# Side-chain changes in a minibinder for a universal stress protein

The target is a universal stress protein from Thermodesulfobacteriota.

Target sequence: MNLISKILAPIDCSEASINALNYAIKIAKKHRAELTVLYVVSYLKGTGSQAFSKDKGPNLTIKKGAKNQLEESWKSLGENEIEADLVVEYGDPFTEIMRCAKSKKNDVIVMGSHGRTGLMHVVMGSVAEKVVRYSPIPVLVVKDESHDLFQKFDYEYDLHKQY

Starting binder: MRRRRRRRRRRELYLFFFIDGKSGEDFAIAYRYDDDDDDDRDLAIDFLYELAKDLYDIFGGNDDDLDDIRDLLAEAIPDDGDTLKLELRR

The predicted pose of the binder on its target:
């Protein structure tokens, strides 16, 4: 049985999210898995006319901009061995990630520990924390080198055999 | 004899990978399984093993170490415990 066949890679086009996407690509190649790359454009606190809200949704300029940004990010990786399903959604990132995973029946989520803010003193960003906490499917989190993921978990085994 | 009602328990399993122990990227895998279901636990081990093999191959680990990884996962996934650390070396 193919345990890893439908991978979901949520991104916000930050360097951390693109780094995690690179791992999702490599895993997809190994398993010949379907890869969905999901860019969620969140309800941002607006600056000027480019903001959108839950009530009014994104206008055409926002939609074209988001699609172009996702396509440019994908092209910049230079990947030519696999095709990904490039999806843009609008709303709360956690909600849209869970909705996509359910709709596409993904069997694993691969994501970065942090998104655009990259706060140094925060072990895990709020979106990743919610996904880890509530996802019904496995979540692979790729750490930003500036953070220690291990401080968040209760127990450890040291499986390292070198001494 | 007093009967205890058992709540369904879902355990979170966190698997950490270090590259070369000095720097590089770390990973965490969150996997939820029913601790009271041996089949669900075995599925968790199988899934984690496939991911560990992927990560191991990506960073160029020694193939000889793969033979023991599944047994290490089976030993390290406790009935009540939740967190594993696995350091993979090149």
């Amino acid at each position: 049985m193919n345990l890893i066949s439908k991978i979901l890679a949520p991104i916000d086009c930050s360097e951390a999210s693109i780094n995690a996407l690179n791992y999702a690509i490599k895993i997809a190649k190994k398993h010949r898995a379907e890869l969905t790359v999901l860019y969620v454009v969140s309800y941002l606190k607006g600056t000027g006319s480019q903001a959108f809200s839950k009530d009014k949704g994104p206008n055409l300029t926002i939609k074209k901009g988001a699609k172009n940004q996702l396509e440019e990010s994908w092209k910049s990786l230079g990947e030519n061995e696999i095709e990904a399903d490039l999806v843009v959604e609008y709303g709360d990132p956690f909600t849209e990630i869970m909705r996509c995973a359910k709709s596409k029946k993904n069997d694993v989520i691969v994501m970065g520990s942090h998104g655009r803010t990259g706060l140094m003193h925060v072990v895990m960003g709020s979106v990743a924390e919610k996904v880890v906490r509530y996802s019904p499917i496995p979540v692979l989190v790729v750490k930003d080198e500036s953070h220690d993921l291990f401080q968040k978990f209760d127990y450890e085994y040291d499986l390292h055999k070198q001494y | 004899m007093r009967r205890r009602r058992r709540r369904r328990r879902r355990r979170e399993l966190y698997l950490f990978f270090f590259i070369d122990g000095k720097s590089g990227e770390d990973f965490a895998i969150a996997y939820r399984y029913d601790d009271d279901d041996d089949d669900d636990r075995d599925l968790a081990i199988d899934f984690l093993y496939e991911l560990a093999k992927d990560l191991y191959d990506i960073f160029g680990g020694n193939d000889d170490d793969l033979d023991d990884i599944r047994d290490l996962l089976a030993e390290a996934i406790p009935d009540d415990g939740d967190t594993l650390k696995l350091e993979l070396r090149r």

Every structure and effect described here comes from computational prediction, not from measurement.

1. I29P and R32E alter the binder's second strand. Ile29 packs on target Leu140, while Arg32 lies against Arg133 and hydrogen-bonds to the backbone of Val132, Arg133 and Ser135. The predicted effect is strongly unfavorable, and the starting design remains the reference. The variant cannot be placed reliably on the target. Proline may disrupt the strand, and glutamate cannot donate arginine's hydrogen bonds, but their effects are not separated.

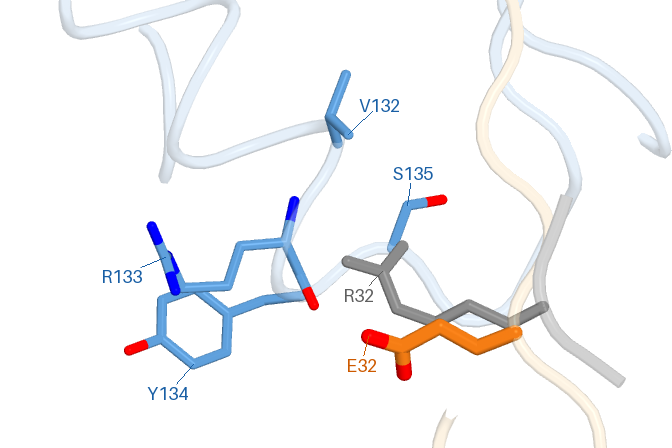
R32E beside target Val132, Arg133, Tyr134 and Ser135, with the old side chain gray, the new one orange and target residues blue. These views use one predicted model apiece and draw its polar contacts as dashes; the text counts only contacts that most of the models share.

2. A30I replaces a second-strand alanine that touches target Val132 and pairs backbones with Val139; L84M replaces a third-strand leucine resting on target Tyr157. Introduce both and the prediction shows no real shift in binding, so neither is kept. Ile30 repeats alanine's contacts, suggesting room for bulk but little reward, while Met84 finds no steady partner.

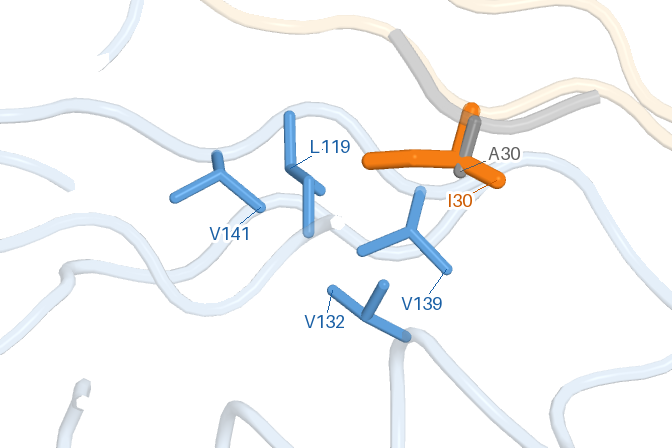
A30I near target Leu119, Val132, Val139 and Val141.

3. F18D removes a first-strand ring that packs on target Phe150. Introducing it is predicted to raise binding, and the variant becomes the reference. Asp18 makes no lasting target contact, and binder Asp26 loses its salt bridge to Lys143. The contacts do not explain the gain.

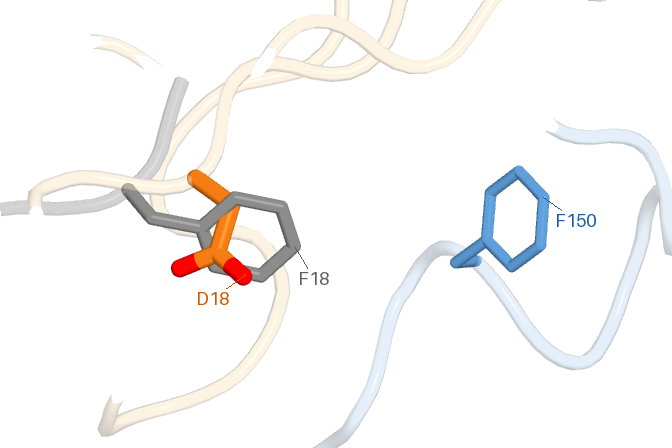
F18D beside target Phe150.

4. T83D alters a third-strand threonine lying against target Tyr155. For this variant, predicted affinity declines sharply, and Thr83 stays. Asp83 has no steady contact, neighboring Leu84 leaves target Tyr157, and binder Arg32 loses hydrogen bonds to Val132 and Ser135. Aspartate is charged and favors strands less than threonine does, which may unsettle this edge of the interface.

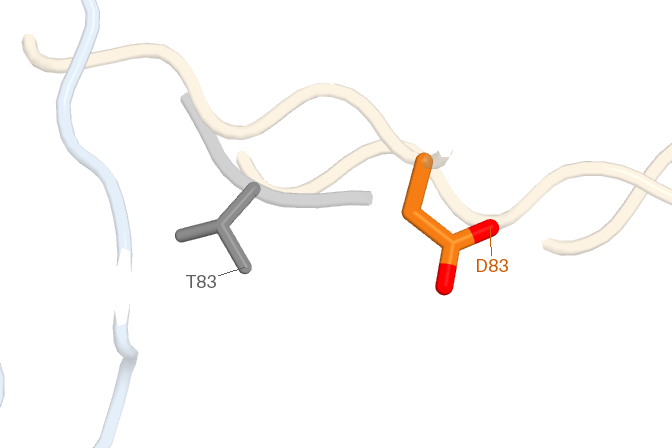
T83D, with the old binder laid onto the new pose and no target residue close enough to draw.

5. A28L enlarges a second-strand residue whose backbone pairs with target Val141. The calculation suggests better binding, making this the reference. Leu28 preserves the pairing and adds side-chain packing on Val132 and Val141. It probably covers a hydrophobic patch that alanine is too short to reach.

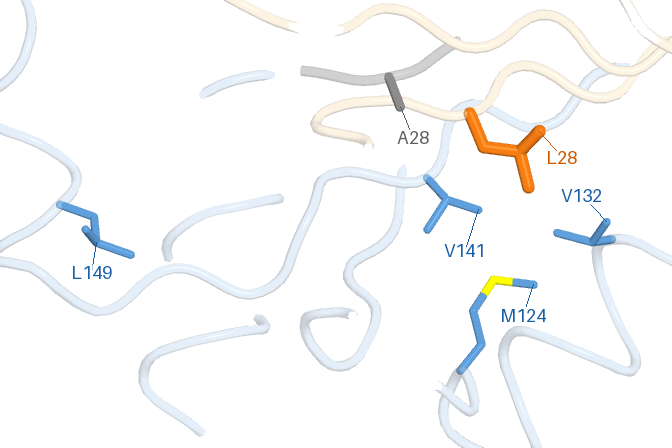
A28L among target Met124, Val132, Val141 and Leu149.

6. K22N alters a loop lysine with no steady target contact. D54S alters a first-helix aspartate that touches target Ile27, Lys30 and His31 and hydrogen-bonds to the histidine. In the model, the pair neither helps nor hurts binding, and it is set aside. Asn22 stays out of the interface. Ser54 loses Ile27 but still touches Lys30 and bonds to His31, which may suffice here.

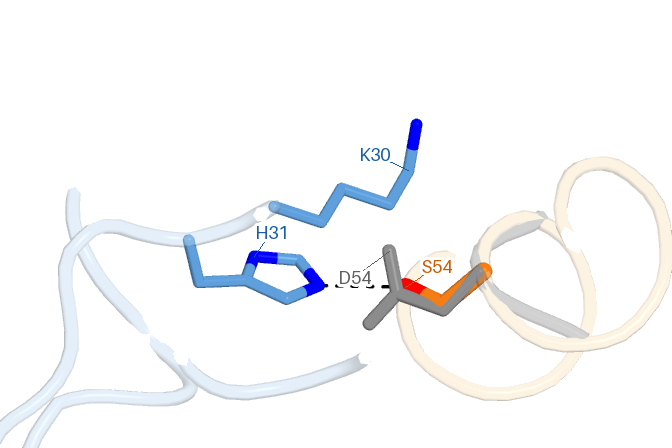
D54S near target Lys30 and His31, with the old binder laid onto the new pose.

7. L28V shortens the leucine that packs on target Val132 and Val141. The predicted effect is unfavorable, so leucine stays. Val28 retains the backbone pairing but loses both side-chain contacts, and the binder shifts. Together with step 5, this suggests that reach matters here as well as hydrophobicity.

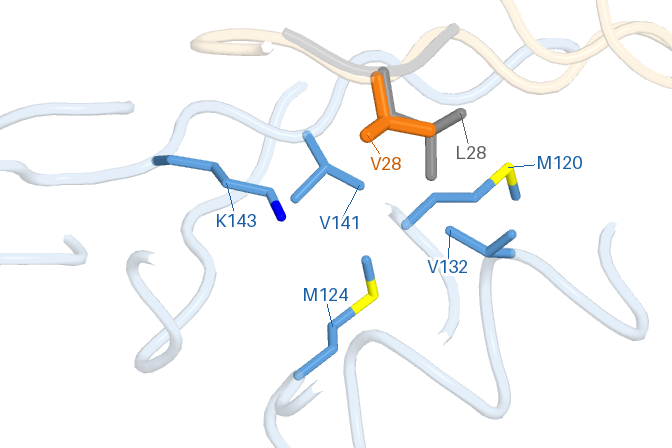
L28V near target Met124, Val132 and Val141.

8. D57A and F59W both lie in the first helix, where Asp57 forms a salt bridge with target Lys30 and Phe59 packs on target Tyr23. Introduce the two and predicted binding improves, giving a new reference. Ala57 only grazes Lys30, and Trp59 has no steady contact. The binder settles differently, bringing its Arg10 onto target Val132 and Arg133 and its Ala30 onto Val132. That repositioning may explain the gain, which cannot be assigned to either change alone.

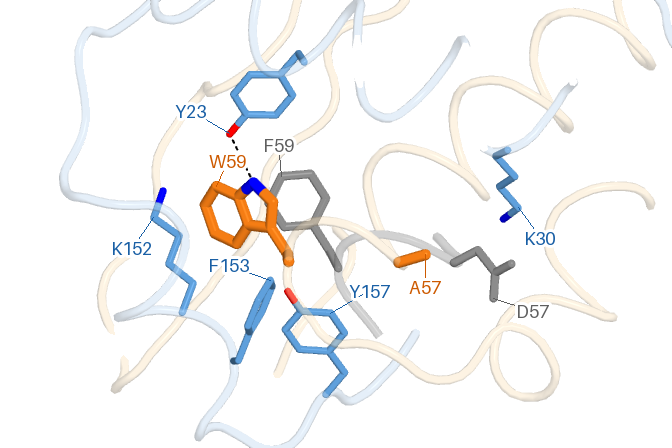
F59W and D57A, with target Tyr23, Lys30, Phe153 and Tyr157.

9. D54S now comes alone. In this reference, Asp54 forms a salt bridge with target Lys30, hydrogen-bonds to His31 and packs on Ile27 and His31. Introducing serine is predicted to lower binding, and the reference stands. The His31 bond survives, but the salt bridge and Ile27 contact go, and the pose moves. With Asp57 already gone, removing another acid near Lys30 may cost more than it did in step 6.

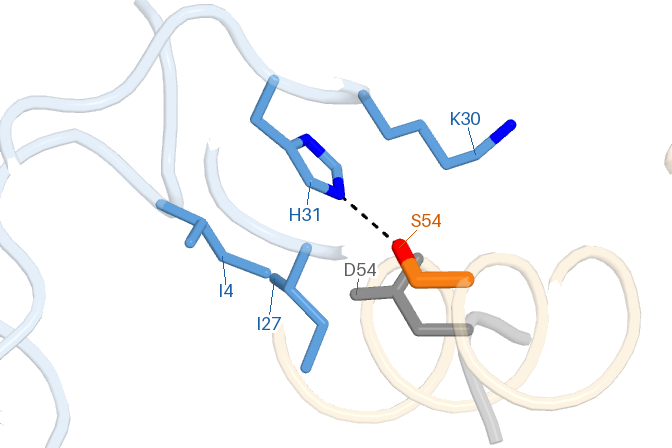
D54S near target Ile4, Ile27, Lys30 and His31.

10. D65V replaces a second-helix aspartate that has no regular contact with the target. For this variant, computed affinity holds steady, and the change is dropped. Val65 also stays clear, so its hydrophobic surface apparently has nothing to work on. The pose shifts, adding contact between binder Leu72 and target Tyr157 while breaking Asp54's salt bridge.

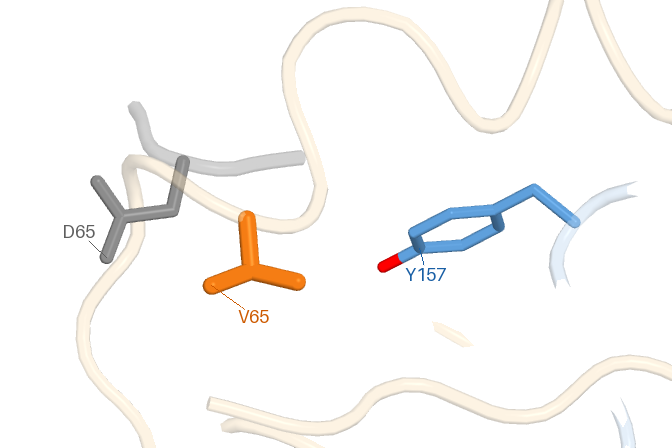
D65V near target Tyr157, with the old binder laid onto the new pose.

11. Y14Q replaces a first-strand tyrosine that only brushes target Lys143, and D54S again replaces the aspartate beside Ile27, Lys30 and His31. Modelling the pair suggests better binding, and both enter the reference. Gln14 hydrogen-bonds to target Gln151, while Ser54 behaves as before. Binder Phe16, Ile29 and Asp68 engage Phe153, Leu140 and Tyr157, respectively, though Leu28 no longer packs on Val141. Since D54S alone fares worse from the same reference, Y14Q appears to make the difference, perhaps through its new polar contact. It is not tested without Ser54.

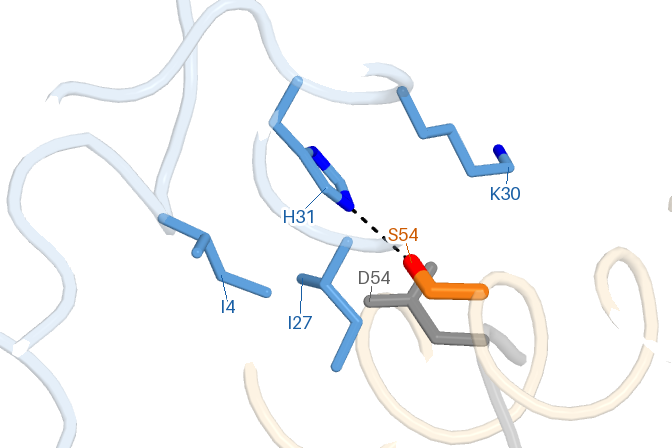
D54S, here accompanying Y14Q, beside target Ile4, Ile27, Lys30 and His31.

12. E12A removes a first-strand glutamate at the fringe of target Val132, and L88W enlarges a third-strand leucine resting on target Leu159. On evaluation, the pair hurts predicted binding and is discarded. Ala12 has no steady contact, while Trp88 reaches both Leu159 and His160. However, the binder moves, and its Gln14, Phe16 and Ile29 lose their partners. Those losses plausibly outweigh the added packing, though either change could cause them.

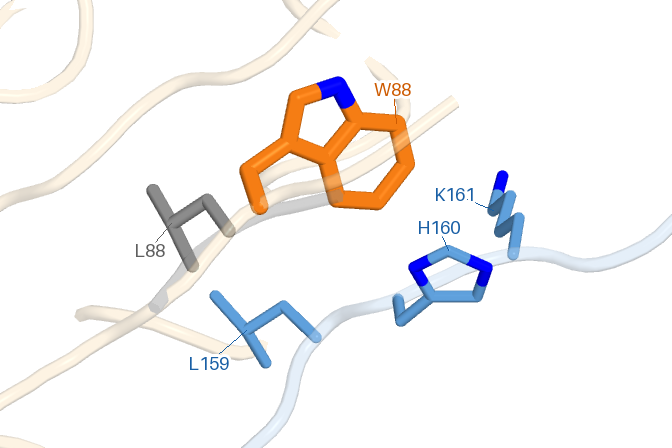
L88W near target Leu159, His160 and Lys161, with the old binder laid onto the new pose.

13. D68E lengthens a second-helix aspartate hydrogen-bonded to target Tyr157. E87D shortens a third-strand glutamate that packs on target Phe153 and the like-charged Glu156 and pairs backbones with Tyr155 and Tyr157. The predicted effect is unfavorable, and neither is kept. Both new residues lose steady contact, and the pose shifts. Charge is conserved, so side-chain length or strand preference probably matters at one or both sites.

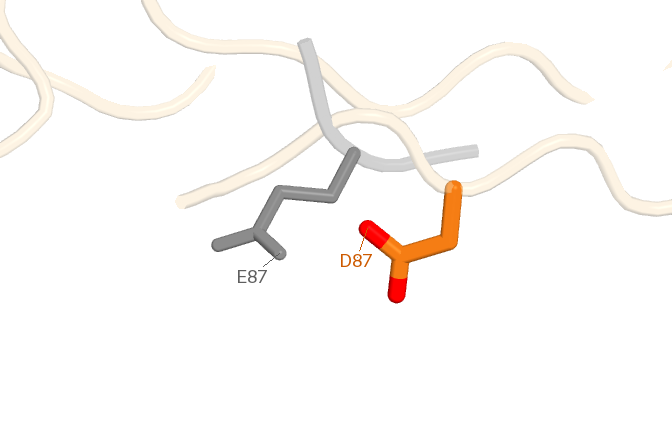
E87D, with the old binder laid onto the new pose and no target residue within drawing range.

14. L72I alters a second-helix leucine touching target Tyr155. K85Y replaces a third-strand lysine that packs on target Phe153 and pairs backbones with Asp154 and Tyr155. Introduce both and predicted binding stays about level, leaving the reference in place. Ile72 additionally reaches Tyr157 and Tyr85 reaches Gln151, while binder Gln14 loses its bond to Gln151. The backbone pairing persists, which may explain the tolerance.

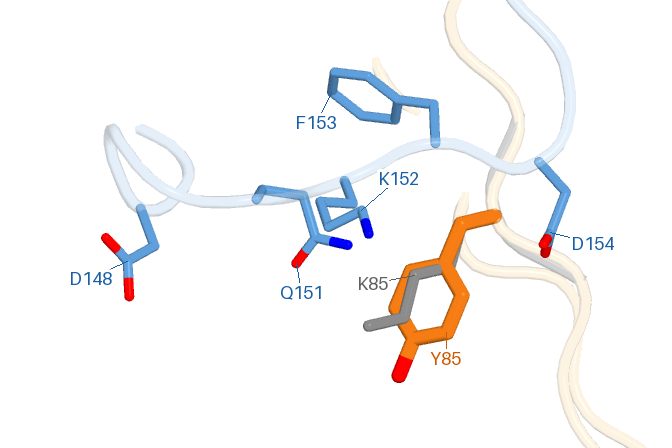
K85Y near target Gln151, Lys152, Phe153 and Asp154.

15. L84Y and R90Q lie toward opposite ends of the third strand, where Leu84 packs on target Asp154 and Tyr155, and Arg90 on Leu159 and His160. Introducing them is predicted to lower binding, so both are rejected. Neither replacement holds a steady contact, and binder Gln14, Ile29 and Leu66 also lose partners. Tyrosine may fit poorly or glutamine may be too short; this step cannot tell which.

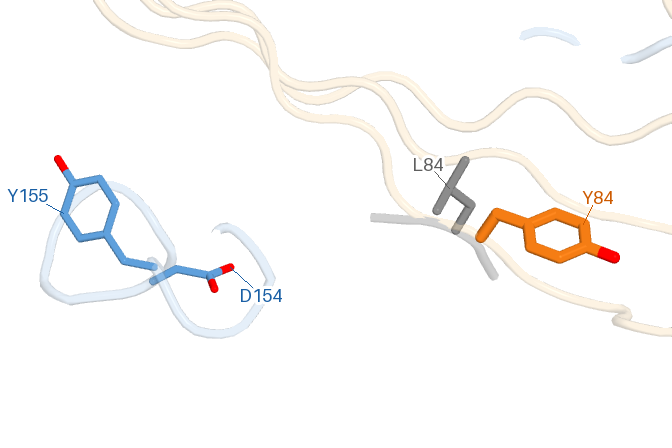
L84Y beside target Asp154 and Tyr155.

The best design is the reference from step 11. It carries Y14Q, F18D, A28L, D54S, D57A and F59W, and is predicted to bind far better than the start, with a confidently modelled interface.

Final binder: MRRRRRRRRRRELQLFFDIDGKSGEDFLIAYRYDDDDDDDRDLAIDFLYELAKSLYAIWGGNDDDLDDIRDLLAEAIPDDGDTLKLELRR

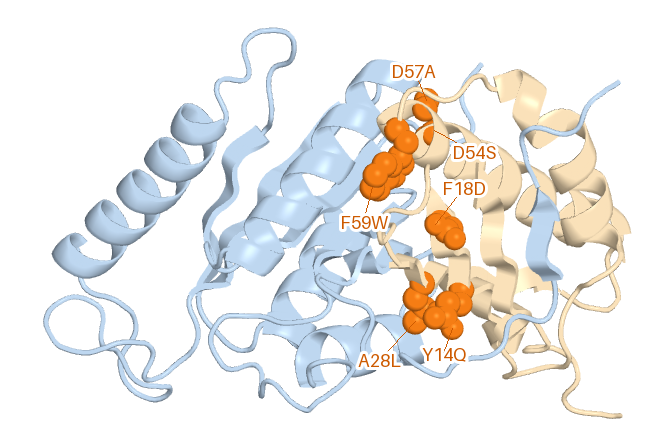
The final complex, with the target pale blue, the binder pale orange and side chains that differ from the start shown as orange spheres.

For this target, the predictions favor a binder that pairs with two strands. Binder Asp26, Leu28 and Ala30 bond to the backbone of target Lys143, Val141 and Val139, while Lys85, Glu87 and Arg89 follow the target from Asp154 to Leu159. Hydrophobic side chains support this frame: binder Phe27, Ile29, Leu51 and Leu55 surround target Leu140, and Phe47 covers Leu3, Ile4, Val108 and Pro138. Leucine is preferred to alanine or valine at binder position 28, although its side-chain packing fades in the final model.

At the margins, the favored design uses polar groups: binder Gln14 for target Gln151, Arg32 for the backbone of Arg133 and Ser135, Ser54 for His31 and Asp68 for Tyr157. An acid near target Lys30 appears useful, and binder Asp63 supplies it in the end. The predictions argue against aspartate at position 83 and, above all, against Pro29 combined with Glu32. They also discourage the pairs E12A with L88W, D68E with E87D, and L84Y with R90Q, each of which alters the third strand and costs contacts elsewhere in the interface.